The target was a bacterial protein, the HicB-like antitoxin of toxin-antitoxin system domain-containing protein, possibly just one domain of it: MKQKVLNYTAVFQKEPDGGYTVFVPMLPGCVSYGEDLEEAKKMINEAIELYIESLSEHKEEIPTEENIFYSQININPSKLNTSYA

The starting antibody Fv, with heavy (H:) and light (L:) chains each numbered sequentially, was: VH: EVQLLESGGGLVQPGGSLRLSCAASGFTKRTLYLSWVRQAPGKGLEWVSSISGRRGKQYYADSVKGRFTISRDNSKNTLYLQMNSLRAEDTAVYYCARFDFLSPSAPDPEFVWGQGTTVTVSS VL: QAVLTQPASLSASPGASASLTCTLRSGINVGWMSIYWYQQKPGSPPQYLLRYSSDSPKQQGSGVPSRFSGSKDASANAGILLISGLQSEDEADYYCMIFHSIGLVFGGGTKLTVL

A model of the two together, with the target as the first chain:
Amino acid sequence: MKQKVLNYTAVFQKEPDGGYTVFVPMLPGCVSYGEDLEEAKKMINEAIELYIESLSEHKEEIPTEENIFYSQININPSKLNTSYA
Amino acid sequence: EVQLLESGGGLVQPGGSLRLSCAASGFTKRTLYLSWVRQAPGKGLEWVSSISGRRGKQYYADSVKGRFTISRDNSKNTLYLQMNSLRAEDTAVYYCARFDFLSPSAPDPEFVWGQGTTVTVSS
Amino acid sequence: QAVLTQPASLSASPGASASLTCTLRSGINVGWMSIYWYQQKPGSPPQYLLRYSSDSPKQQGSGVPSRFSGSKDASANAGILLISGLQSEDEADYYCMIFHSIGLVFGGGTKLTVL
Repeated sequence: MKQKVLNYTAVFQKEPDGGYTVFVPMLPGCVSYGEDLEEAKKMINEAIELYIESLSEHKEEIPTEENIFYSQININPSKLNTSYA
Repeated sequence: EVQLLESGGGLVQPGGSLRLSCAASGFTKRTLYLSWVRQAPGKGLEWVSSISGRRGKQYYADSVKGRFTISRDNSKNTLYLQMNSLRAEDTAVYYCARFDFLSPSAPDPEFVWGQGTTVTVSS
Repeated sequence: QAVLTQPASLSASPGASASLTCTLRSGINVGWMSIYWYQQKPGSPPQYLLRYSSDSPKQQGSGVPSRFSGSKDASANAGILLISGLQSEDEADYYCMIFHSIGLVFGGGTKLTVL
């Protein structure tokens, strides 16, 4: 069964001077910016649509996250010295 | 062979209007990310506006938003830039050019620039 | 701050090599990007040279000599255009470009002089 909705993970980086730089790991070169999270999300959505439209026009395979999973891994810094004990 | 040819430049007073055209040939049924890029005398390249391929969605640099309108006539393979409320800082050579979002592994299409059309905004 | 920064000028001797840098602002990792390079000679429109994402595959414009090549310097967060075996016709302005958001961003350009 083929998925009809494309989903992409976007990574938001808060800038020191304010605003957010956003990139999409599965779409190399897809980068955007917004003054706040709402604008940054809107702008990266637009950039993704443009990117995918271009891939489709060039008959390129459109990447998916179907077999890609993202998770946070928690590390206790006090345990990093175990080899010394 | 893909070719782009700009026209419609000229001398205009501040506050005036001009319409630039870019005749495209060698595109069969679609144009991808088509753009206007300008270059002020002695200055670098500055993106002005783009129109997406199949969707025809319009994008503008902040410096021209609200004053310039990009459009496309697919039946004539022609890109337009309507420039209103022109200012002295809009003086430049205006290029029509193809730019495509491509994956790193994709082969390059034929990337082309037009010859440019000169817009001079002066009293 | 500027998204792309290029030195204003660079000089090199015929037969030598020139390394033109295109530095991205700190929020954008060069490793994410395809860096596009353009050559412009006086009185002429820009011409596409190449784009560089990684060494495989290399993407180079039709008719562009193999002495033009791209690379990245991750520690400097920069794209690099290398021109080896410099010839007098390589004297030109060179621009880098990336797609950014819904538009294009060009560097300020580097004037290469071959002396």

Every structure and every effect on binding described here was computed, not measured.

We began with H:D100S in CDR-H3, where the aspartate lay against target H58 and hydrogen-bonded to it. The variant ranked far worse than the starting design and could not be placed reliably on the target. Serine probably lacked the reach or the charge to hold that histidine.

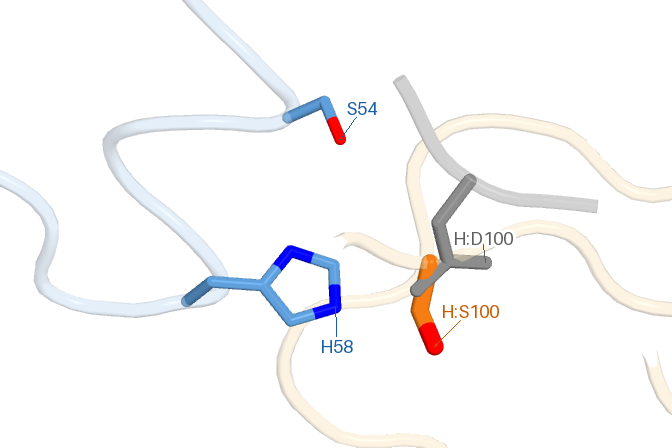
H:D100S overlaid on the earlier pose near target S54 and H58, with the old side chain gray, the new one orange and target residues blue. Here and below, any dashes link polar atoms that lie close in one sampled model; some don't hold up in repeat predictions, and the text doesn't count them.

Next came L:S101G in CDR-L3. This serine made a backbone-to-backbone hydrogen bond with target V31, and both touched and hydrogen-bonded to S32. Predicted affinity was lower. The glycine backbone bonded to target T21 instead, while H:L32 and H:R55 lost contacts with the target helix. Glycine's flexibility may have loosened the pairing with the target strand.

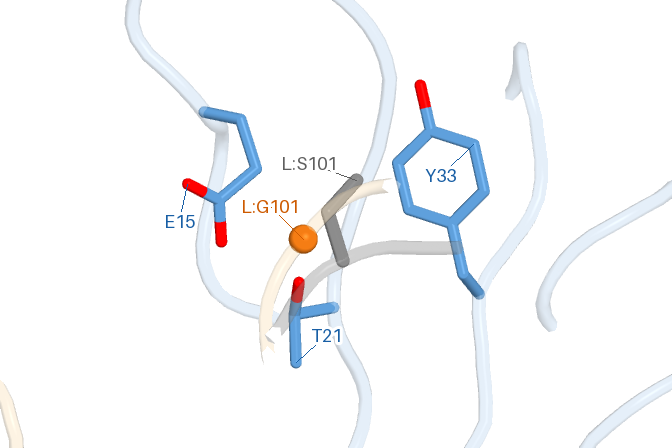
L:S101G with target E15, T21 and Y33, the old binder overlaid on the new pose.

H:R55D reversed the charge of a CDR-H2 arginine that formed salt bridges with target E49 and E53. It gave a poorer predicted binder, with no dependable model of the complex. An aspartate facing those glutamates would presumably have turned attraction into repulsion.

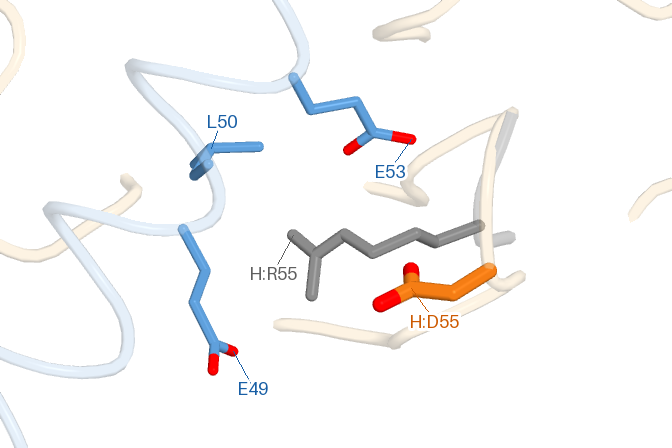
H:R55D overlaid on the earlier pose, beside target E49, L50 and E53.

In the same loop, H:G53K put lysine in place of a glycine that only grazed target E53. This variant ranked worse. The binder adopted a different pose, and the lysine found no lasting partner. Even near an acidic surface, this position may have needed glycine's small size or backbone freedom.

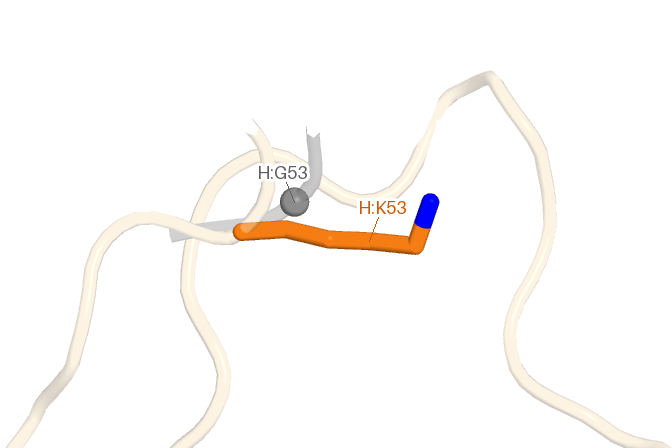
H:G53K, the old binder overlaid on the new pose, with no target residue close enough to draw.

L:F99S removed a CDR-L3 aromatic ring that had only marginal contact with target G29. The substitution was predicted to be strongly deleterious, and no trustworthy pose emerged. So little direct contact did not explain the loss, but the ring may have supported the binding loops from within the antibody.

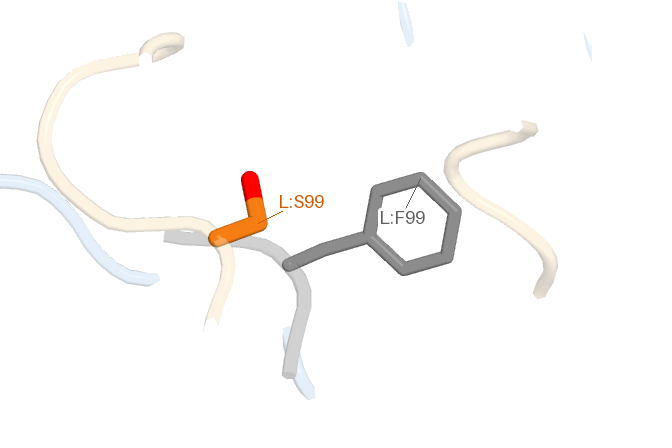
L:F99S, with no target residue near enough to show.

Back in CDR-H3, H:A106D replaced an alanine resting against target E60. It was predicted to weaken binding. The aspartate touched and hydrogen-bonded to target H58, and other loop residues gained contacts, but H:F101 lost its hold on target Y51 and S54, and H:L32 left H58. The new interactions apparently did not repay that rearrangement.

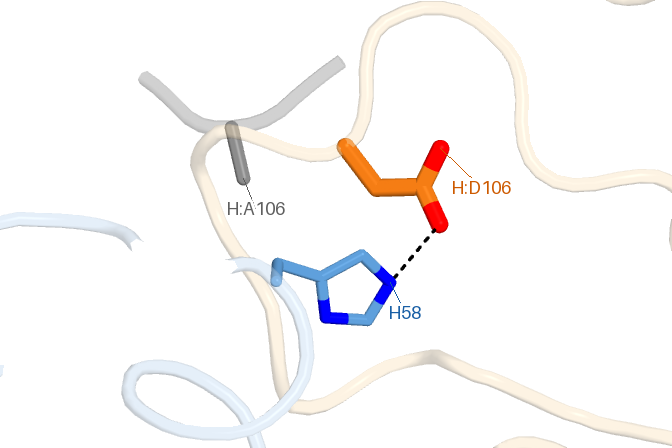
H:A106D and target H58, the old binder overlaid on the new pose.

H:Y33K exchanged a CDR-H1 tyrosine, which leaned on target L50, for lysine. The variant ranked better and became the current lead. The lysine formed a hydrogen bond with target S54 and a salt bridge with E57. Elsewhere, L:H100 gained contact with target V31, while H:L32 let go of E57 and H58, and H:F101 of L50. A flexible, positive side chain probably suited this acidic, polar stretch of helix well enough to outweigh the lost packing.

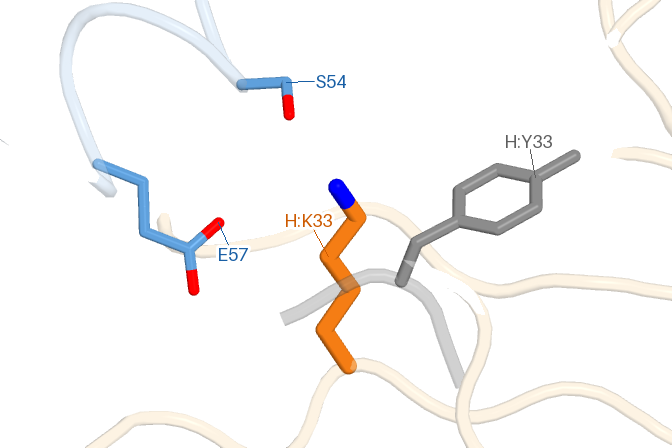
H:Y33K with target S54 and E57, the old binder overlaid on the new pose.

On that background, H:L102Y changed a CDR-H3 leucine that sat against target H58. Predicted affinity was higher, so the current lead now carried both H:Y33K and H:L102Y. The tyrosine kept the histidine contact. Its neighbor H:F101 settled against target S54 and switched its backbone hydrogen bond from S54 to H58, while H:P104 made contact with target P28. An aromatic ring may have matched the flat histidine better and helped to seat the loop.

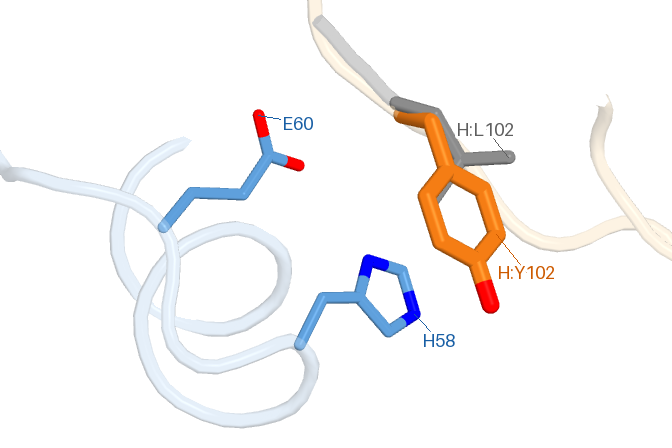
H:L102Y beside target H58 and E60.

L:M33F introduced a ring in CDR-L1, where methionine touched target G29 and V31. It ranked far worse than the current lead. Phenylalanine kept only the V31 contact, and L:H100 lost its own contact there, although L:R25 gained a salt bridge with target E15. The flexible methionine likely fitted a space that a rigid ring could not.

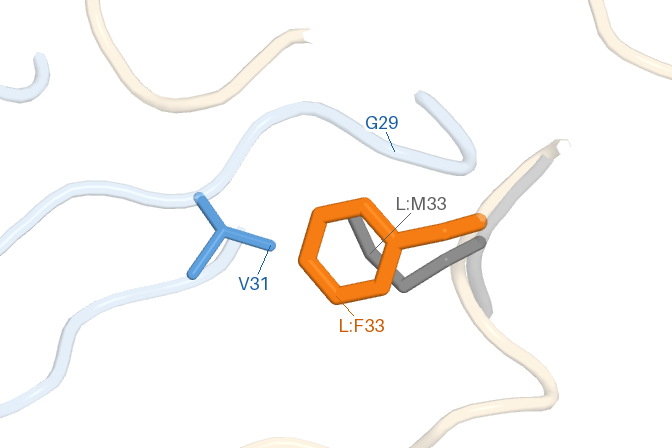
L:M33F beside target G29 and V31.

With L:S101N we returned to the serine that bonded to target V31 and S32. The result was a much poorer predicted binder. Asparagine preserved the backbone pairing with V31 but traded S32 for a bond to the backbone of target Y33. Despite some gains elsewhere, H:S52 lost its bond to target E53 and H:F101 its packing against S54. Taken with the glycine variant, this suggested that serine's fit against S32 mattered.

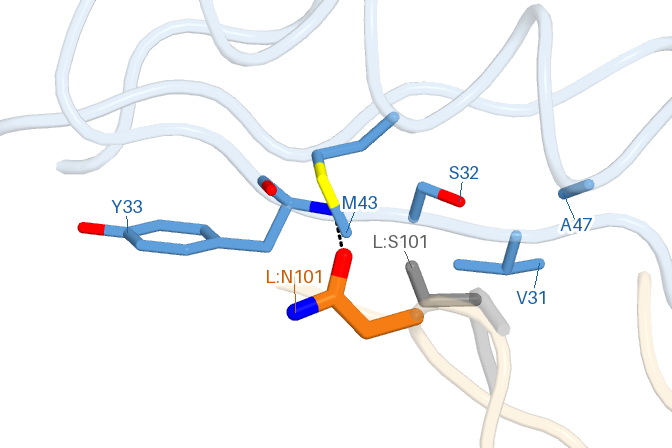
L:S101N among target V31, S32, Y33, M43 and A47.

H:F101Y added a hydroxyl to the CDR-H3 phenylalanine that lay against target Y51 and S54 and bonded to H58 through its backbone. The substitution was predicted to be deleterious. Tyrosine kept that bond but now touched target L50 and Y51. Its loop neighbors gained hydrogen bonds, while L:S101 lost the one to target S32. Accommodating the hydroxyl may have shifted the ring and disturbed the wider fit.

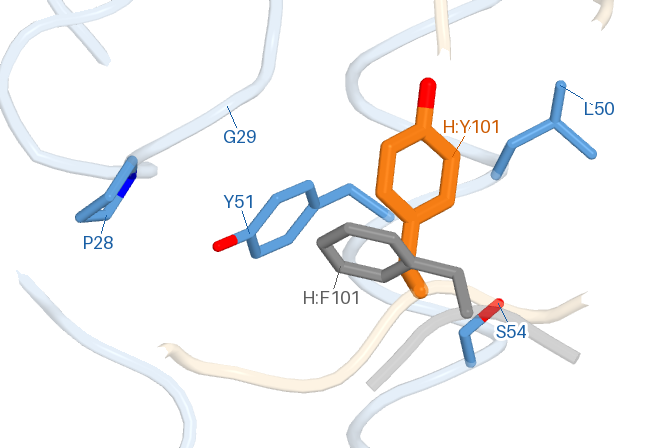
H:F101Y among target P28, G29, L50, Y51 and S54.

H:L32D altered a CDR-H1 leucine that had no persistent target contact in the current lead. Predicted affinity was far lower. The aspartate found no partner either, but H:K33, H:R54 and H:R55 lost polar interactions with target S54, E57 and E49, respectively, while H:K57 and H:F101 gained contacts. The effect was probably indirect, through altered loop packing or an added negative charge near the acidic helix.

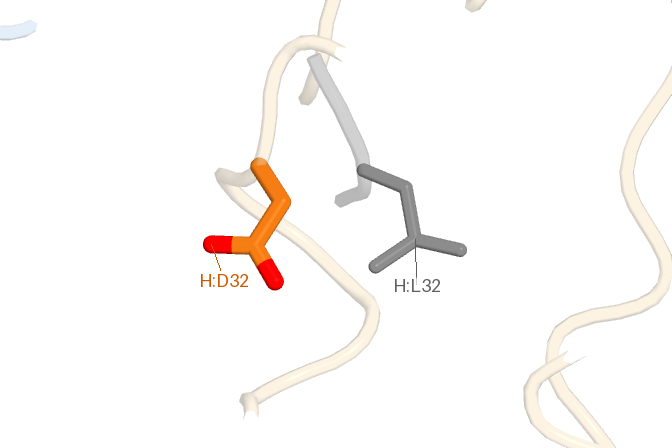
H:L32D, with no target residue within drawing range.

H:P104N replaced the CDR-H3 proline that rested on target P28. This variant ranked far worse. Asparagine merely brushed target E60, and the loop's contacts were reshuffled: H:Y102 reached target G29 and Y51, while H:F101 lost its packing against Y51 and S54. Proline likely supplied both a nonpolar contact and a constraint on the loop's shape.

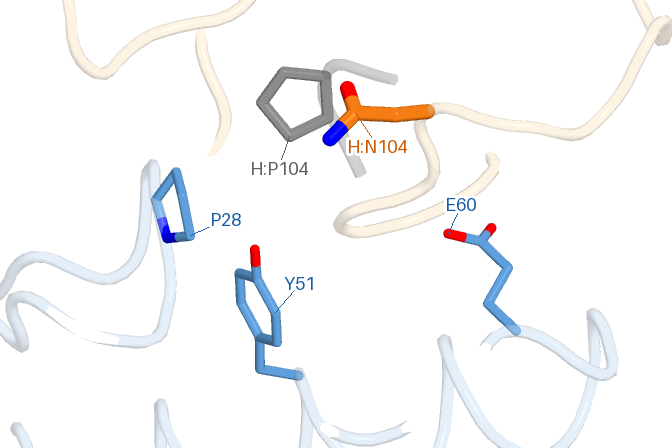
H:P104N with target P28, Y51 and E60.

In CDR-L3, L:I102S shortened an isoleucine nestled against target M43 and E46. It was predicted to weaken binding greatly, and the binder's placement became uncertain. A small polar side chain presumably could not cover the methionine and the nonpolar stem of the glutamate.

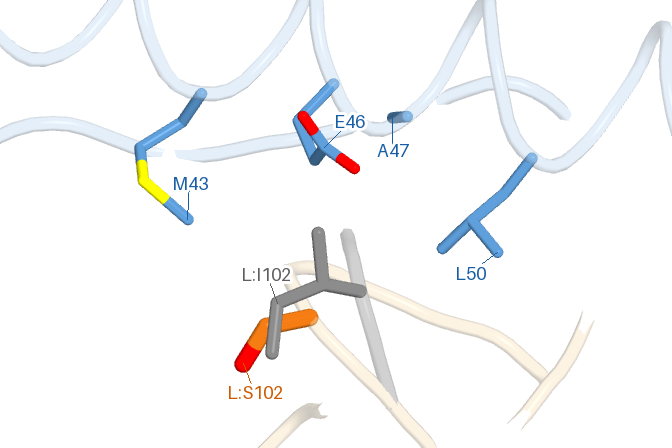
L:I102S overlaid on the earlier pose, near target M43, E46, A47 and L50.

Next door, L:S101Y put tyrosine in place of the serine paired with target V31 and S32. The variant was a far poorer predicted binder and yielded no reliable pose. The ring was probably too bulky. With glycine and asparagine also ranking below serine, the site seemed to need both small size and a well-placed hydroxyl.

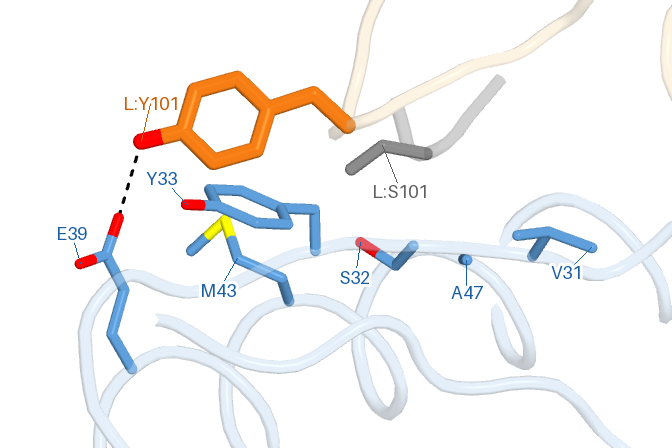
L:S101Y among target V31, S32, Y33, E39, M43 and A47.

H:R54N changed a CDR-H2 arginine that touched target E57 and made backbone hydrogen bonds to E53 and E57. The substitution was predicted to be neutral and was not carried forward. Asparagine retained the backbone bond to E57. Such a bond needs no particular side chain, which may explain the tolerance.

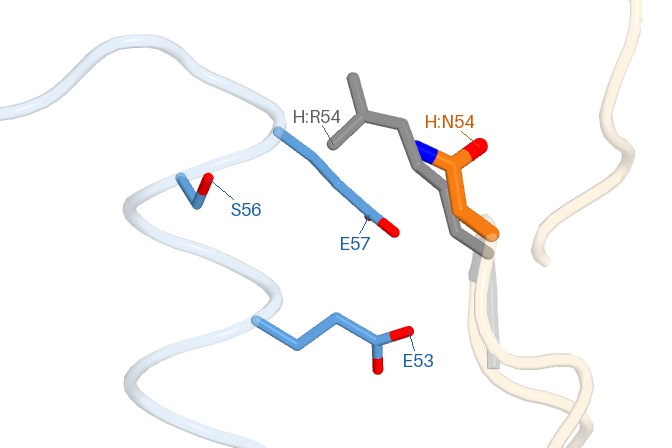
H:R54N beside target E53, S56 and E57.

L:S26T added a methyl group to a CDR-L1 serine that skimmed target E15. It ranked about the same, and the current lead stayed as it was. Threonine made equally faint contact, so the methyl probably had little to gain or disturb at this edge of the interface.

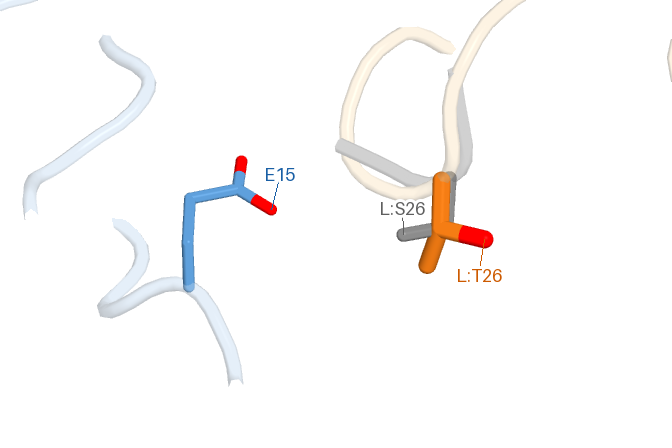
L:S26T beside target E15.

One residue along, L:G27D replaced a glycine whose backbone hydrogen-bonded to target Q13. Predicted affinity was much lower, and the complex could not be modelled with confidence. Aspartate may have strained a turn suited to glycine or been repelled by nearby target E15.

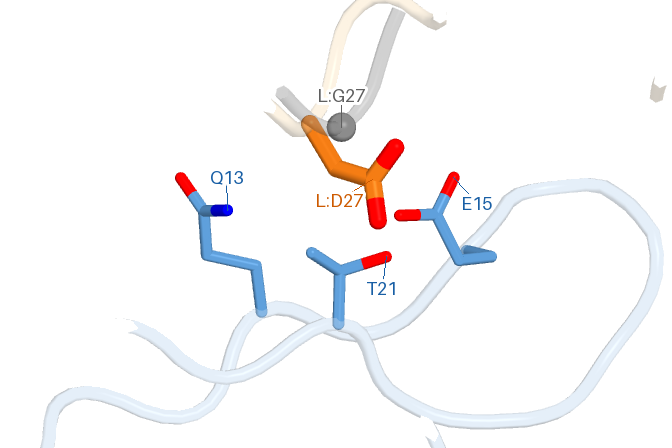
L:G27D overlaid on the earlier pose, near target Q13, E15 and T21.

The best design overall carried H:Y33K and H:L102Y, ranked far better than the start and had a confidently predicted interface: VH: EVQLLESGGGLVQPGGSLRLSCAASGFTKRTLKLSWVRQAPGKGLEWVSSISGRRGKQYYADSVKGRFTISRDNSKNTLYLQMNSLRAEDTAVYYCARFDFYSPSAPDPEFVWGQGTTVTVSS VL: QAVLTQPASLSASPGASASLTCTLRSGINVGWMSIYWYQQKPGSPPQYLLRYSSDSPKQQGSGVPSRFSGSKDASANAGILLISGLQSEDEADYYCMIFHSIGLVFGGGTKLTVL

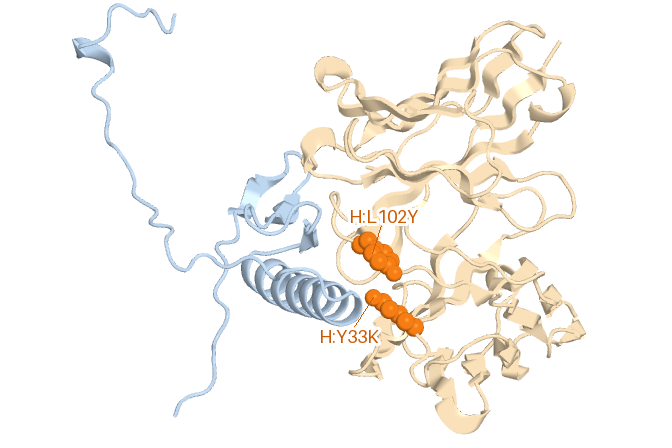
The final complex, with the target pale blue, the binder pale orange and the H:Y33K and H:L102Y side chains as orange spheres.

So what did this target want from a binder? Along its acidic helix, the predictions favored positive side chains that could reach a partner: H:R55 at target E49 and E53, and H:K33 at S54. That lysine's salt bridge to E57 appeared when it was introduced but was absent from the final model. Around target H58, Y51 and P28, they favored aspartate at H:100, phenylalanine at H:101, tyrosine at H:102 and proline at H:104.

On the light-chain side, the predictions favored flexible methionine at L:33 against target G29 and V31, serine at L:101 along the strand, nonpolar isoleucine at L:102 against M43, and glycine at L:27 beside Q13. H:54 and L:26 each tolerated the one substitution tried.

They argued against new aspartates near the target's glutamates, lysine at H:53, and extra bulk at L:33, L:101 or H:101. They also favored keeping H:L32 and L:F99 hydrophobic, even though those residues had little or no contact with the target.